The target was a STAS domain-containing protein from Nitrospirota.

Target sequence: MNNFSILSKTINGIVIFLPKGYVNDLGAENLEHACEEFLSKEMKKVVINFSEIQYINSIGASIFTGIVQKIAEHNGMLCFTNMKKVHSDVFEMLGITRHVKVFKEEKDAVNFLKESN

Starting antibody Fv (VH and VL, each numbered sequentially): VH: QVQLVQSGAEVKKPGSSVKVSCKASGYTFSSYVIHWVRQAPGQGLEWMGIILPSYGFAYYNQRFKGRVTITADESTSTAYMELSSLRSEDTAVYYCARTSVKDSELQYWGQGTLVTVSS VL: DIVMTQTPLSLSVTPGQPASISCRSSQSLQDLKGNKYLHWYLQKPGQSPQLLIYKASNRASGVPDRFSGSGSGTDFTLKISRVEAEDVGVYYCMQDLIMPITFGQGTKLEIK

Predicted starting complex, target first:
Amino acid sequence: MNNFSILSKTINGIVIFLPKGYVNDLGAENLEHACEEFLSKEMKKVVINFSEIQYINSIGASIFTGIVQKIAEHNGMLCFTNMKKVHSDVFEMLGITRHVKVFKEEKDAVNFLKESN
Amino acid sequence: QVQLVQSGAEVKKPGSSVKVSCKASGYTFSSYVIHWVRQAPGQGLEWMGIILPSYGFAYYNQRFKGRVTITADESTSTAYMELSSLRSEDTAVYYCARTSVKDSELQYWGQGTLVTVSS
Amino acid sequence: DIVMTQTPLSLSVTPGQPASISCRSSQSLQDLKGNKYLHWYLQKPGQSPQLLIYKASNRASGVPDRFSGSGSGTDFTLKISRVEAEDVGVYYCMQDLIMPITFGQGTKLEIK
């Protein structure tokens, strides 16, 4: 069964998602919906923390390509943190990481976004 | 010398499946991704999907999700594309292609495989 | 998906004359570092596509210097300074900034 949850938090106009578990077909819609909800509120600075993600399949990866596209349409900024090598390599192949700044830890992404316009 | 050699032309009936092979040589197969692109007669190019053999990860154009399966066999250095539930509009030349050394542009192309779907 | 629009869709050129093909994308094809993920391909009659220009302006190995590419953001151009008979075929622009890969509709070049 799909074990997926997402926590979100906001800090000074920055939204931080912490998806947990398996990013696949059934769980992926929740992440995309959450992102759209914050973008509709003009929260254009987004961090996705990968530390609790166990697995991403093809459908899950397409959610991230959709998120990248939506943030670009809103002239926003997207950062990834805490990525495993397999996820980083796959996302580089798909072009996803060409649109994001990647940081080892969440705090570094938040600091970067606080200093950006 | 990088070469991609595809299986021969096929004639299929609607509702059936086709599996096209792409045998790679001249490089370390598992180190590079293979893309699949098709071209209907008189039409442009349409990207179908990609496989990264080192992780066994395949990614598909959503227009084909549920009907296309891309696989790779490292022991024979061969990639496969299988398209199921064929329709007449699936009549096309199917190509495999490999990226350049460290980039994503499609530098090396197979010769193409014509798949004709007719009743 | 990033939409790629080529103009013109057909081009008839007297040998020795220049040709120019435009490609416009629905969003910028540059990454955060400014790399341009726009490539040009030529498909000669009866052949597989062949790479002409990669990353907007770099000629692929073996491509004559009469071919050049330029552009940035959403607007890109392929130029042939002097068209030769061997240049006939269909020209495609392609983006691979992010999957899915998308192609322009193609521009058919003919000799008049």

All structures and outcomes below reflect a computational model's view of the interface, and none was measured in a laboratory.

The first mutant combined VH Phe57 to His with VL Leu97 to Ile. Phe57 had rested against target Asn57, Ser58, Val90 and Met93, and Leu97 against target Arg98 and His99. Predicted affinity was lower than for the parent sequence, meaning the best design so far. Ile97 kept the leucine's contacts, but His57 made no lasting ones. The more polar ring may have suited this partly hydrophobic patch poorly, although the replacements were not tested separately.

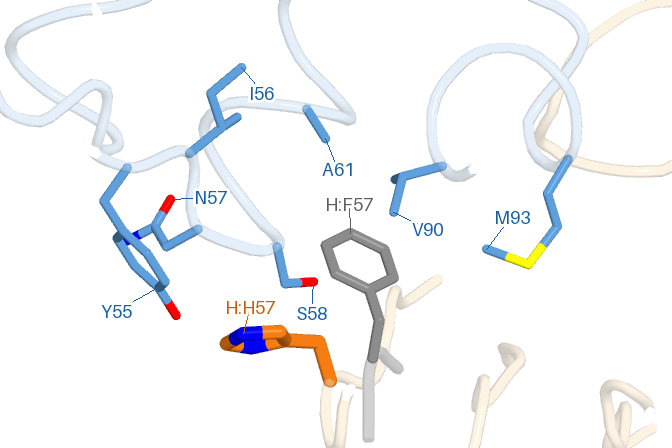
VH Phe57 to His near target Asn57, Ser58, Val90 and Met93, with the old side chain gray, the new one orange and target residues blue. Here and below, any dashes link polar atoms that lie close in one sampled model; the discussion ignores those that don't recur across predictions.

VH Val101, which had no stable contact with the target, was changed to Ile. The modelled interaction got stronger, and this mutant became the parent sequence. Ile101 reached target Asp89, Glu92 and Met93, probably because its extra carbon bridged a gap. VH Lys102 also met target Glu92 and formed a backbone hydrogen bond to target Arg98, while VH Ser104 and VL Leu32 lost their bonds to that arginine.

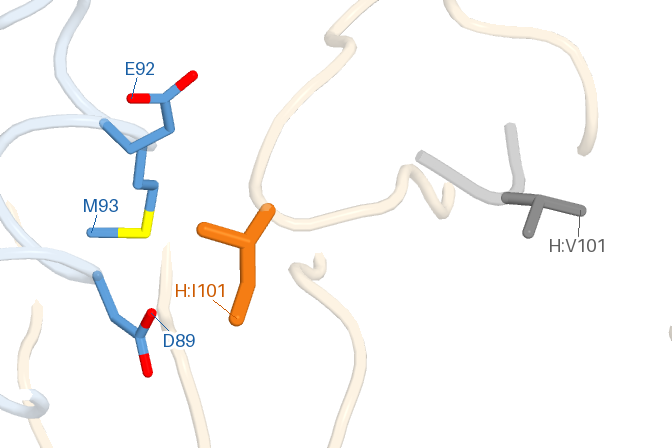
VH Val101 to Ile beside target Asp89, Glu92 and Met93, with the old binder laid onto the new pose.

Next, VH Tyr55 to Phe was paired with VL Asp31 to Tyr. Tyr55 had touched target Val86 and hydrogen-bonded to target Asp89, while Asp31 lay against target Arg98. The pair came out far behind in the prediction, and the antibody could not be placed reliably on the target. Losing the hydroxyl, exchanging an acid for a bulky ring beside the arginine, or both could have been responsible.

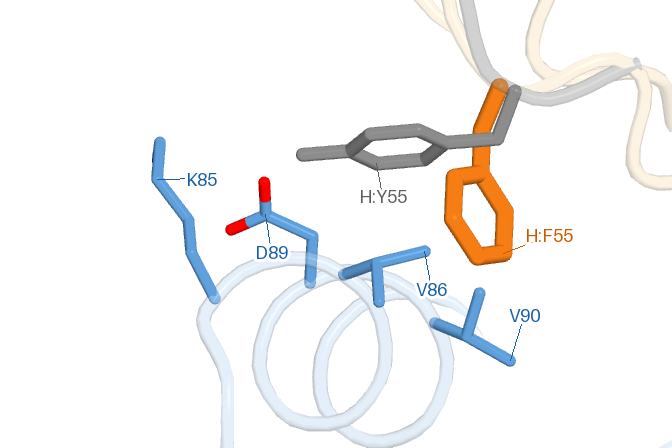
VH Tyr55 to Phe, laid onto the earlier design's pose, near target Val86 and Asp89.

VH Gly56 to Asp was tested together with VL Leu97 to Ile. Gly56 had no persistent target contact, whereas Leu97 touched target His99 and made a backbone hydrogen bond to target Arg98. Predicted affinity was higher, and both replacements were carried forward. Asp56 stayed clear of the target, Ile97 reproduced the leucine's interactions, and VL Leu32 lost a contact with target Lys101. These contacts did not explain the gain, and neither replacement could be credited alone.

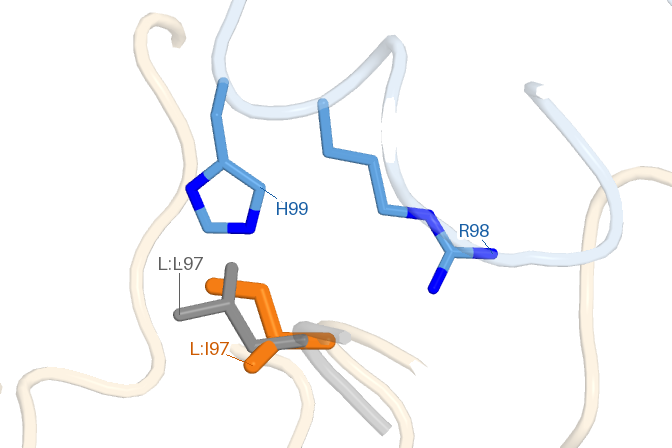
VL Leu97 to Ile beside target Arg98 and His99.

VH Tyr55 to Ile replaced the ring that lay against target Val86 and Asp89. This mutant scored below the parent sequence. Ile55 still touched Val86 but neither contacted nor hydrogen-bonded to Asp89, suggesting that hydrophobic bulk supplied only part of what the tyrosine offered.

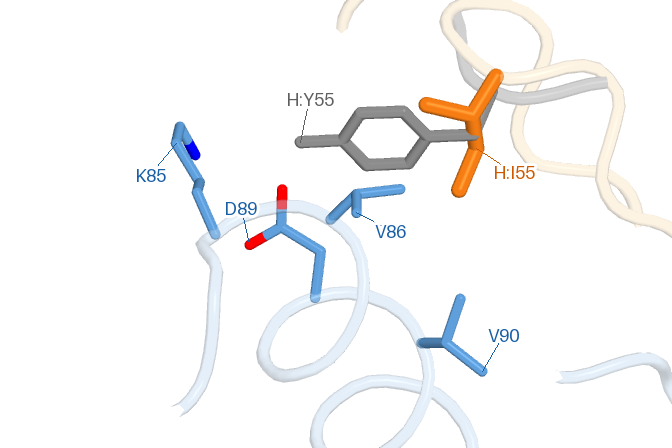
VH Tyr55 to Ile near target Lys85, Val86, Asp89 and Val90.

VL Leu32, which contacted target His99 and Val100 and shared a main-chain hydrogen bond with target Arg98, was changed to Phe. The prediction hardly moved, so leucine was retained. Phe32 additionally reached target Lys101, and VL Ile98 met target His99, but the hydrogen bond disappeared. The gains and the loss may have cancelled.

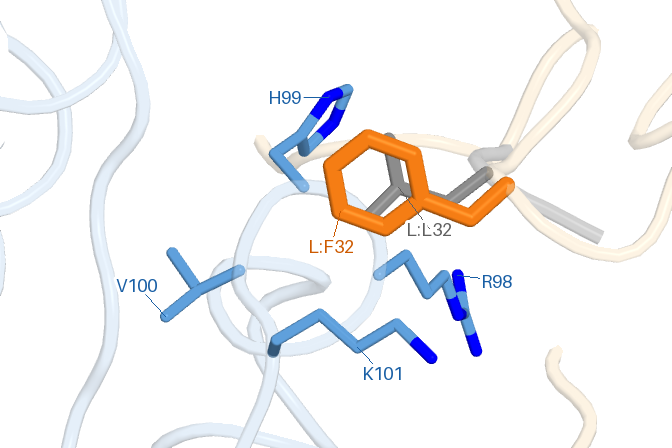
VL Leu32 to Phe alongside target Arg98, His99, Val100 and Lys101.

Another mutant carried VH Ile101 to Gln and VL Asp96 to Asn. Ile101 had sat against target Asp89, Glu92 and Met93, and Asp96 had a backbone hydrogen bond to target Arg98. Together the replacements weakened the modelled interaction. Asn96 preserved its bond, but Gln101 had no stable contact. VH Lys102 let go of target Glu92 and Arg98, while VH Asp103 gained a backbone bond to the latter. Lost hydrophobic packing at VH position 101 was a plausible cause, though Asn96 could have contributed.

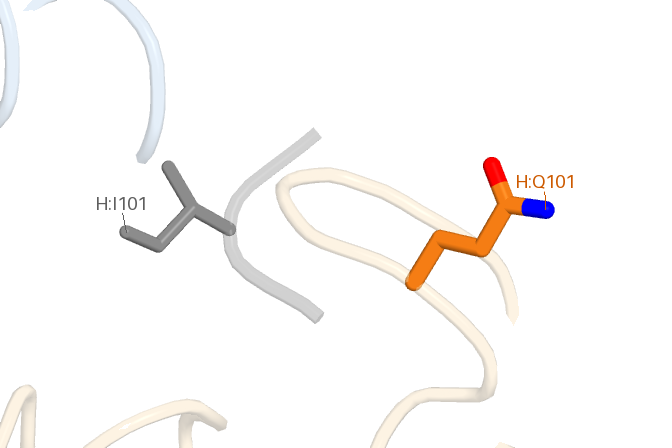
VH Ile101 to Gln, with the old binder laid onto the new pose and no target residue near enough to draw.

VH Tyr55 to Gly removed the side chain facing target Val86 and Asp89. Predicted affinity was much lower. Gly55 held neither residue, and contacts also lapsed between VH Ile101 and target Glu92 and between VL Leu32 and target Val100. The penalty exceeded that for isoleucine, consistent with tyrosine contributing packing as well as a hydrogen bond.

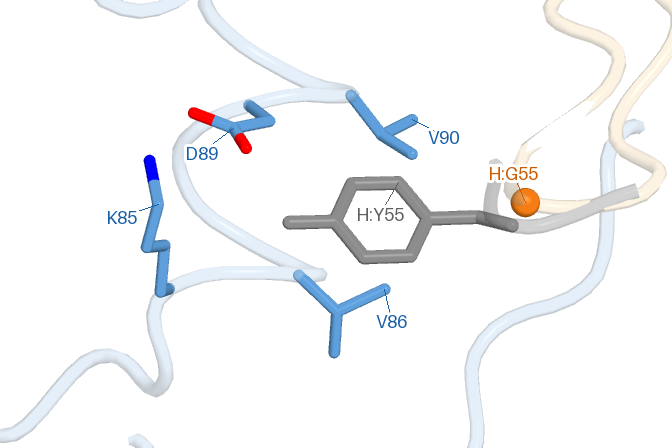
VH Tyr55 to Gly near target Lys85, Val86, Asp89 and Val90.

VL Ile97, which touched target His99 and made a backbone hydrogen bond to target Arg98, was changed to Asp. The replacement was predicted to be harmless but brought no advantage and was not kept. Asp97 remained against His99 and hydrogen-bonded to it instead of Arg98, perhaps an even trade.

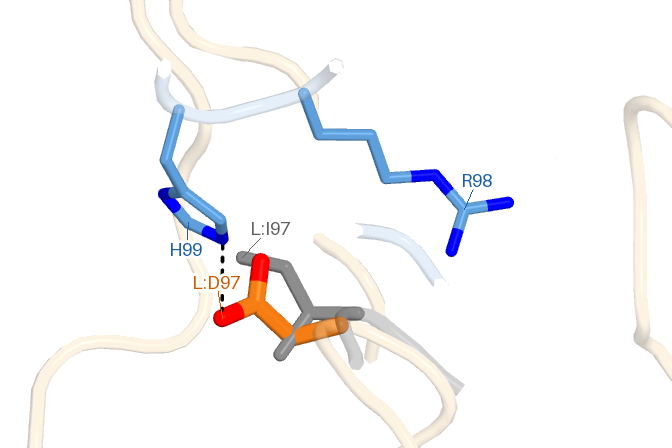
VL Ile97 to Asp beside target Arg98 and His99.

VL Asp96 to Ser altered a residue whose link to the target was a backbone hydrogen bond with Arg98. The mutant came out ahead in the prediction and became the parent sequence. Ser96 kept the bond, and neighbouring VL Ile97 now also leaned against the arginine. A smaller, uncharged side chain may have let the loop settle more favorably there.

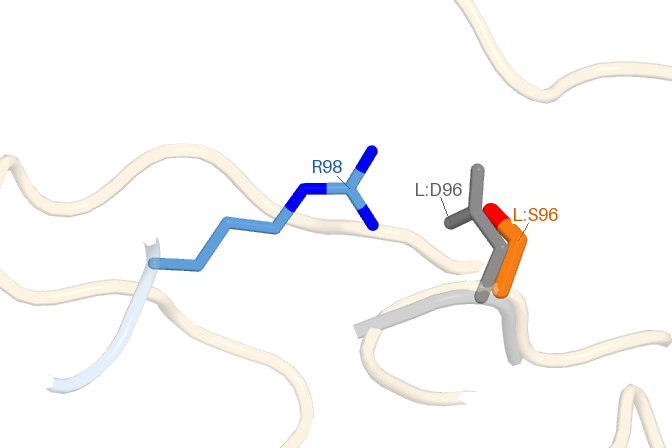
VL Asp96 to Ser next to target Arg98.

VL Ile97, in contact with target Arg98 and His99, was then changed to Trp. This was predicted to be harmful. Trp97 retained the local interactions, but VH Lys102 and VL Leu32 lost their backbone hydrogen bonds to Arg98, and Leu32 parted from His99. Since aspartate had been tolerated here, the likely problem was the large ring disturbing nearby loops.

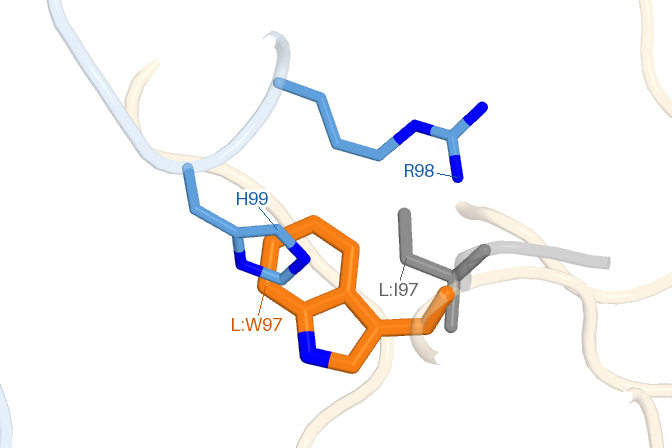
VL Ile97 to Trp beside target Arg98 and His99.

VL Ile98 to Thr put a smaller, polar residue where isoleucine had met target Thr65 and Gly95. The mutant scored about level with the parent sequence and was not adopted. Thr98 only grazed Thr65, and backbone hydrogen bonds were lost from VH Lys102 and VL Ile97 to target Arg98 and from VL Met99 to target Leu94. The contacts did not explain why this cost so little.

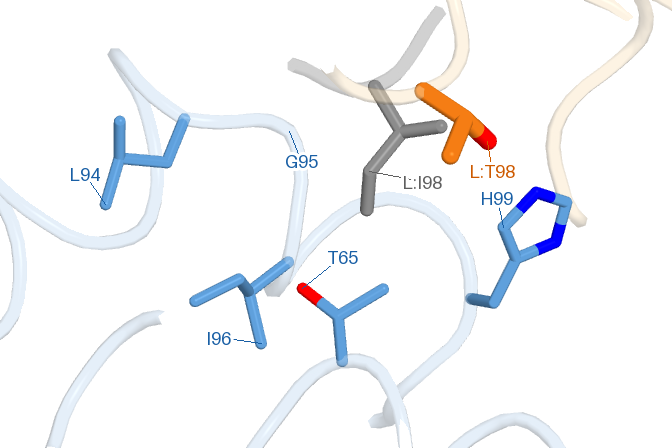
VL Ile98 to Thr near target Thr65, Leu94 and Gly95.

VH Tyr59, which lay against target Ser62 and Leu94, was changed to Phe. Predicted affinity was essentially unchanged, and tyrosine stayed. Phe59 kept those contacts and added target Ser58, suggesting that the hydroxyl was dispensable.

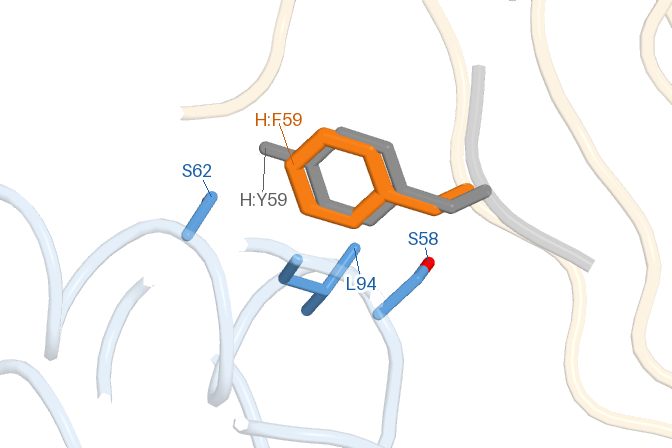
VH Tyr59 to Phe among target Ser58, Ser62 and Leu94.

VH Tyr59 to Trp enlarged the same ring beside target Ser62 and Leu94. The modelled interaction was again about as strong, leaving the parent sequence in place. Trp59 preserved the packing, reached target Ser58 and hydrogen-bonded to Ser62. Any of these aromatic rings apparently covered the patch adequately.

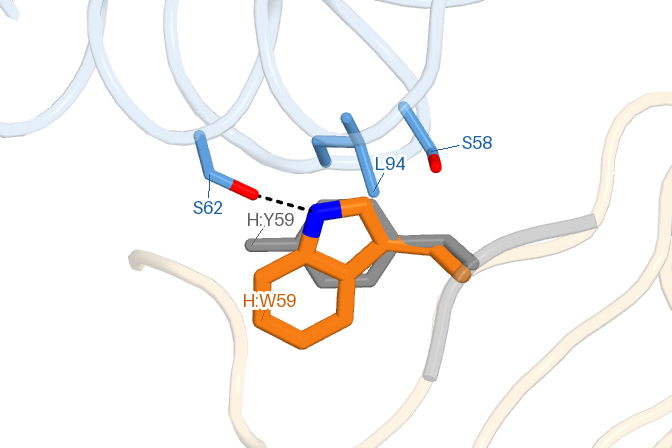
VH Tyr59 to Trp among target Ser58, Ser62 and Leu94.

VH Ile101 to Gly removed the side chain touching target Asp89, Glu92 and Met93. The mutant scored far below the parent sequence. Gly101 made no lasting contact and VH Phe57 lost target Met93, although VL Leu32 picked up target Lys101. Together with the valine and glutamine results, this suggested that the site favored a nonpolar side chain long enough to reach Met93.

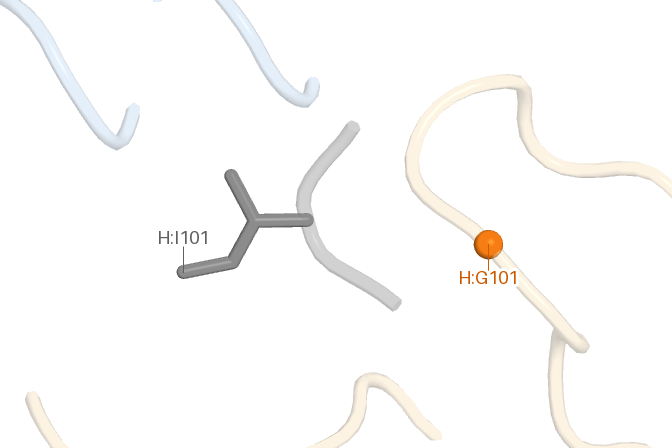
VH Ile101 to Gly, with the old binder laid onto the new pose and no target residue within drawing range.

The best design carried VH Gly56 to Asp, VH Val101 to Ile, VL Asp96 to Ser and VL Leu97 to Ile. Its predicted affinity was far higher than that of the starting antibody, and its interface was modelled with confidence.

Final sequence: VH: QVQLVQSGAEVKKPGSSVKVSCKASGYTFSSYVIHWVRQAPGQGLEWMGIILPSYDFAYYNQRFKGRVTITADESTSTAYMELSSLRSEDTAVYYCARTSIKDSELQYWGQGTLVTVSS VL: DIVMTQTPLSLSVTPGQPASISCRSSQSLQDLKGNKYLHWYLQKPGQSPQLLIYKASNRASGVPDRFSGSGSGTDFTLKISRVEAEDVGVYYCMQSIIMPITFGQGTKLEIK

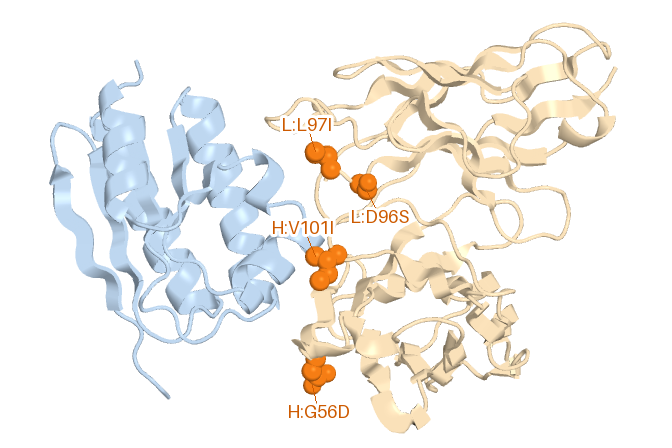
The final complex, with the target pale blue, the binder pale orange and side chains that differ from the start as orange spheres.

Overall, the predictions favored a hydrophobic cluster around target Met93, formed by VH Val33, Ile50, Leu52, Phe57 and Ile101, with isoleucine preferred over smaller residues at position 101. They also favored tyrosine at VH position 55, where it could both cover target Val86 and hydrogen-bond to target Asp89. VH position 59, against target Ser62 and Leu94, accepted each aromatic residue tried.

Around target Arg98 and His99, the favored design combined packing with backbone hydrogen bonds involving VH Lys102 and VL Leu32, Ser96 and Ile97. Serine was preferred to aspartate at VL position 96, while VL positions 32, 97 and 98 tolerated some variation. The predictions argued against shrinking VH Tyr55 or Ile101, against tryptophan at VL position 97 and, less certainly because they were tested only in pairs, against polar replacements at VH positions 57 and 101.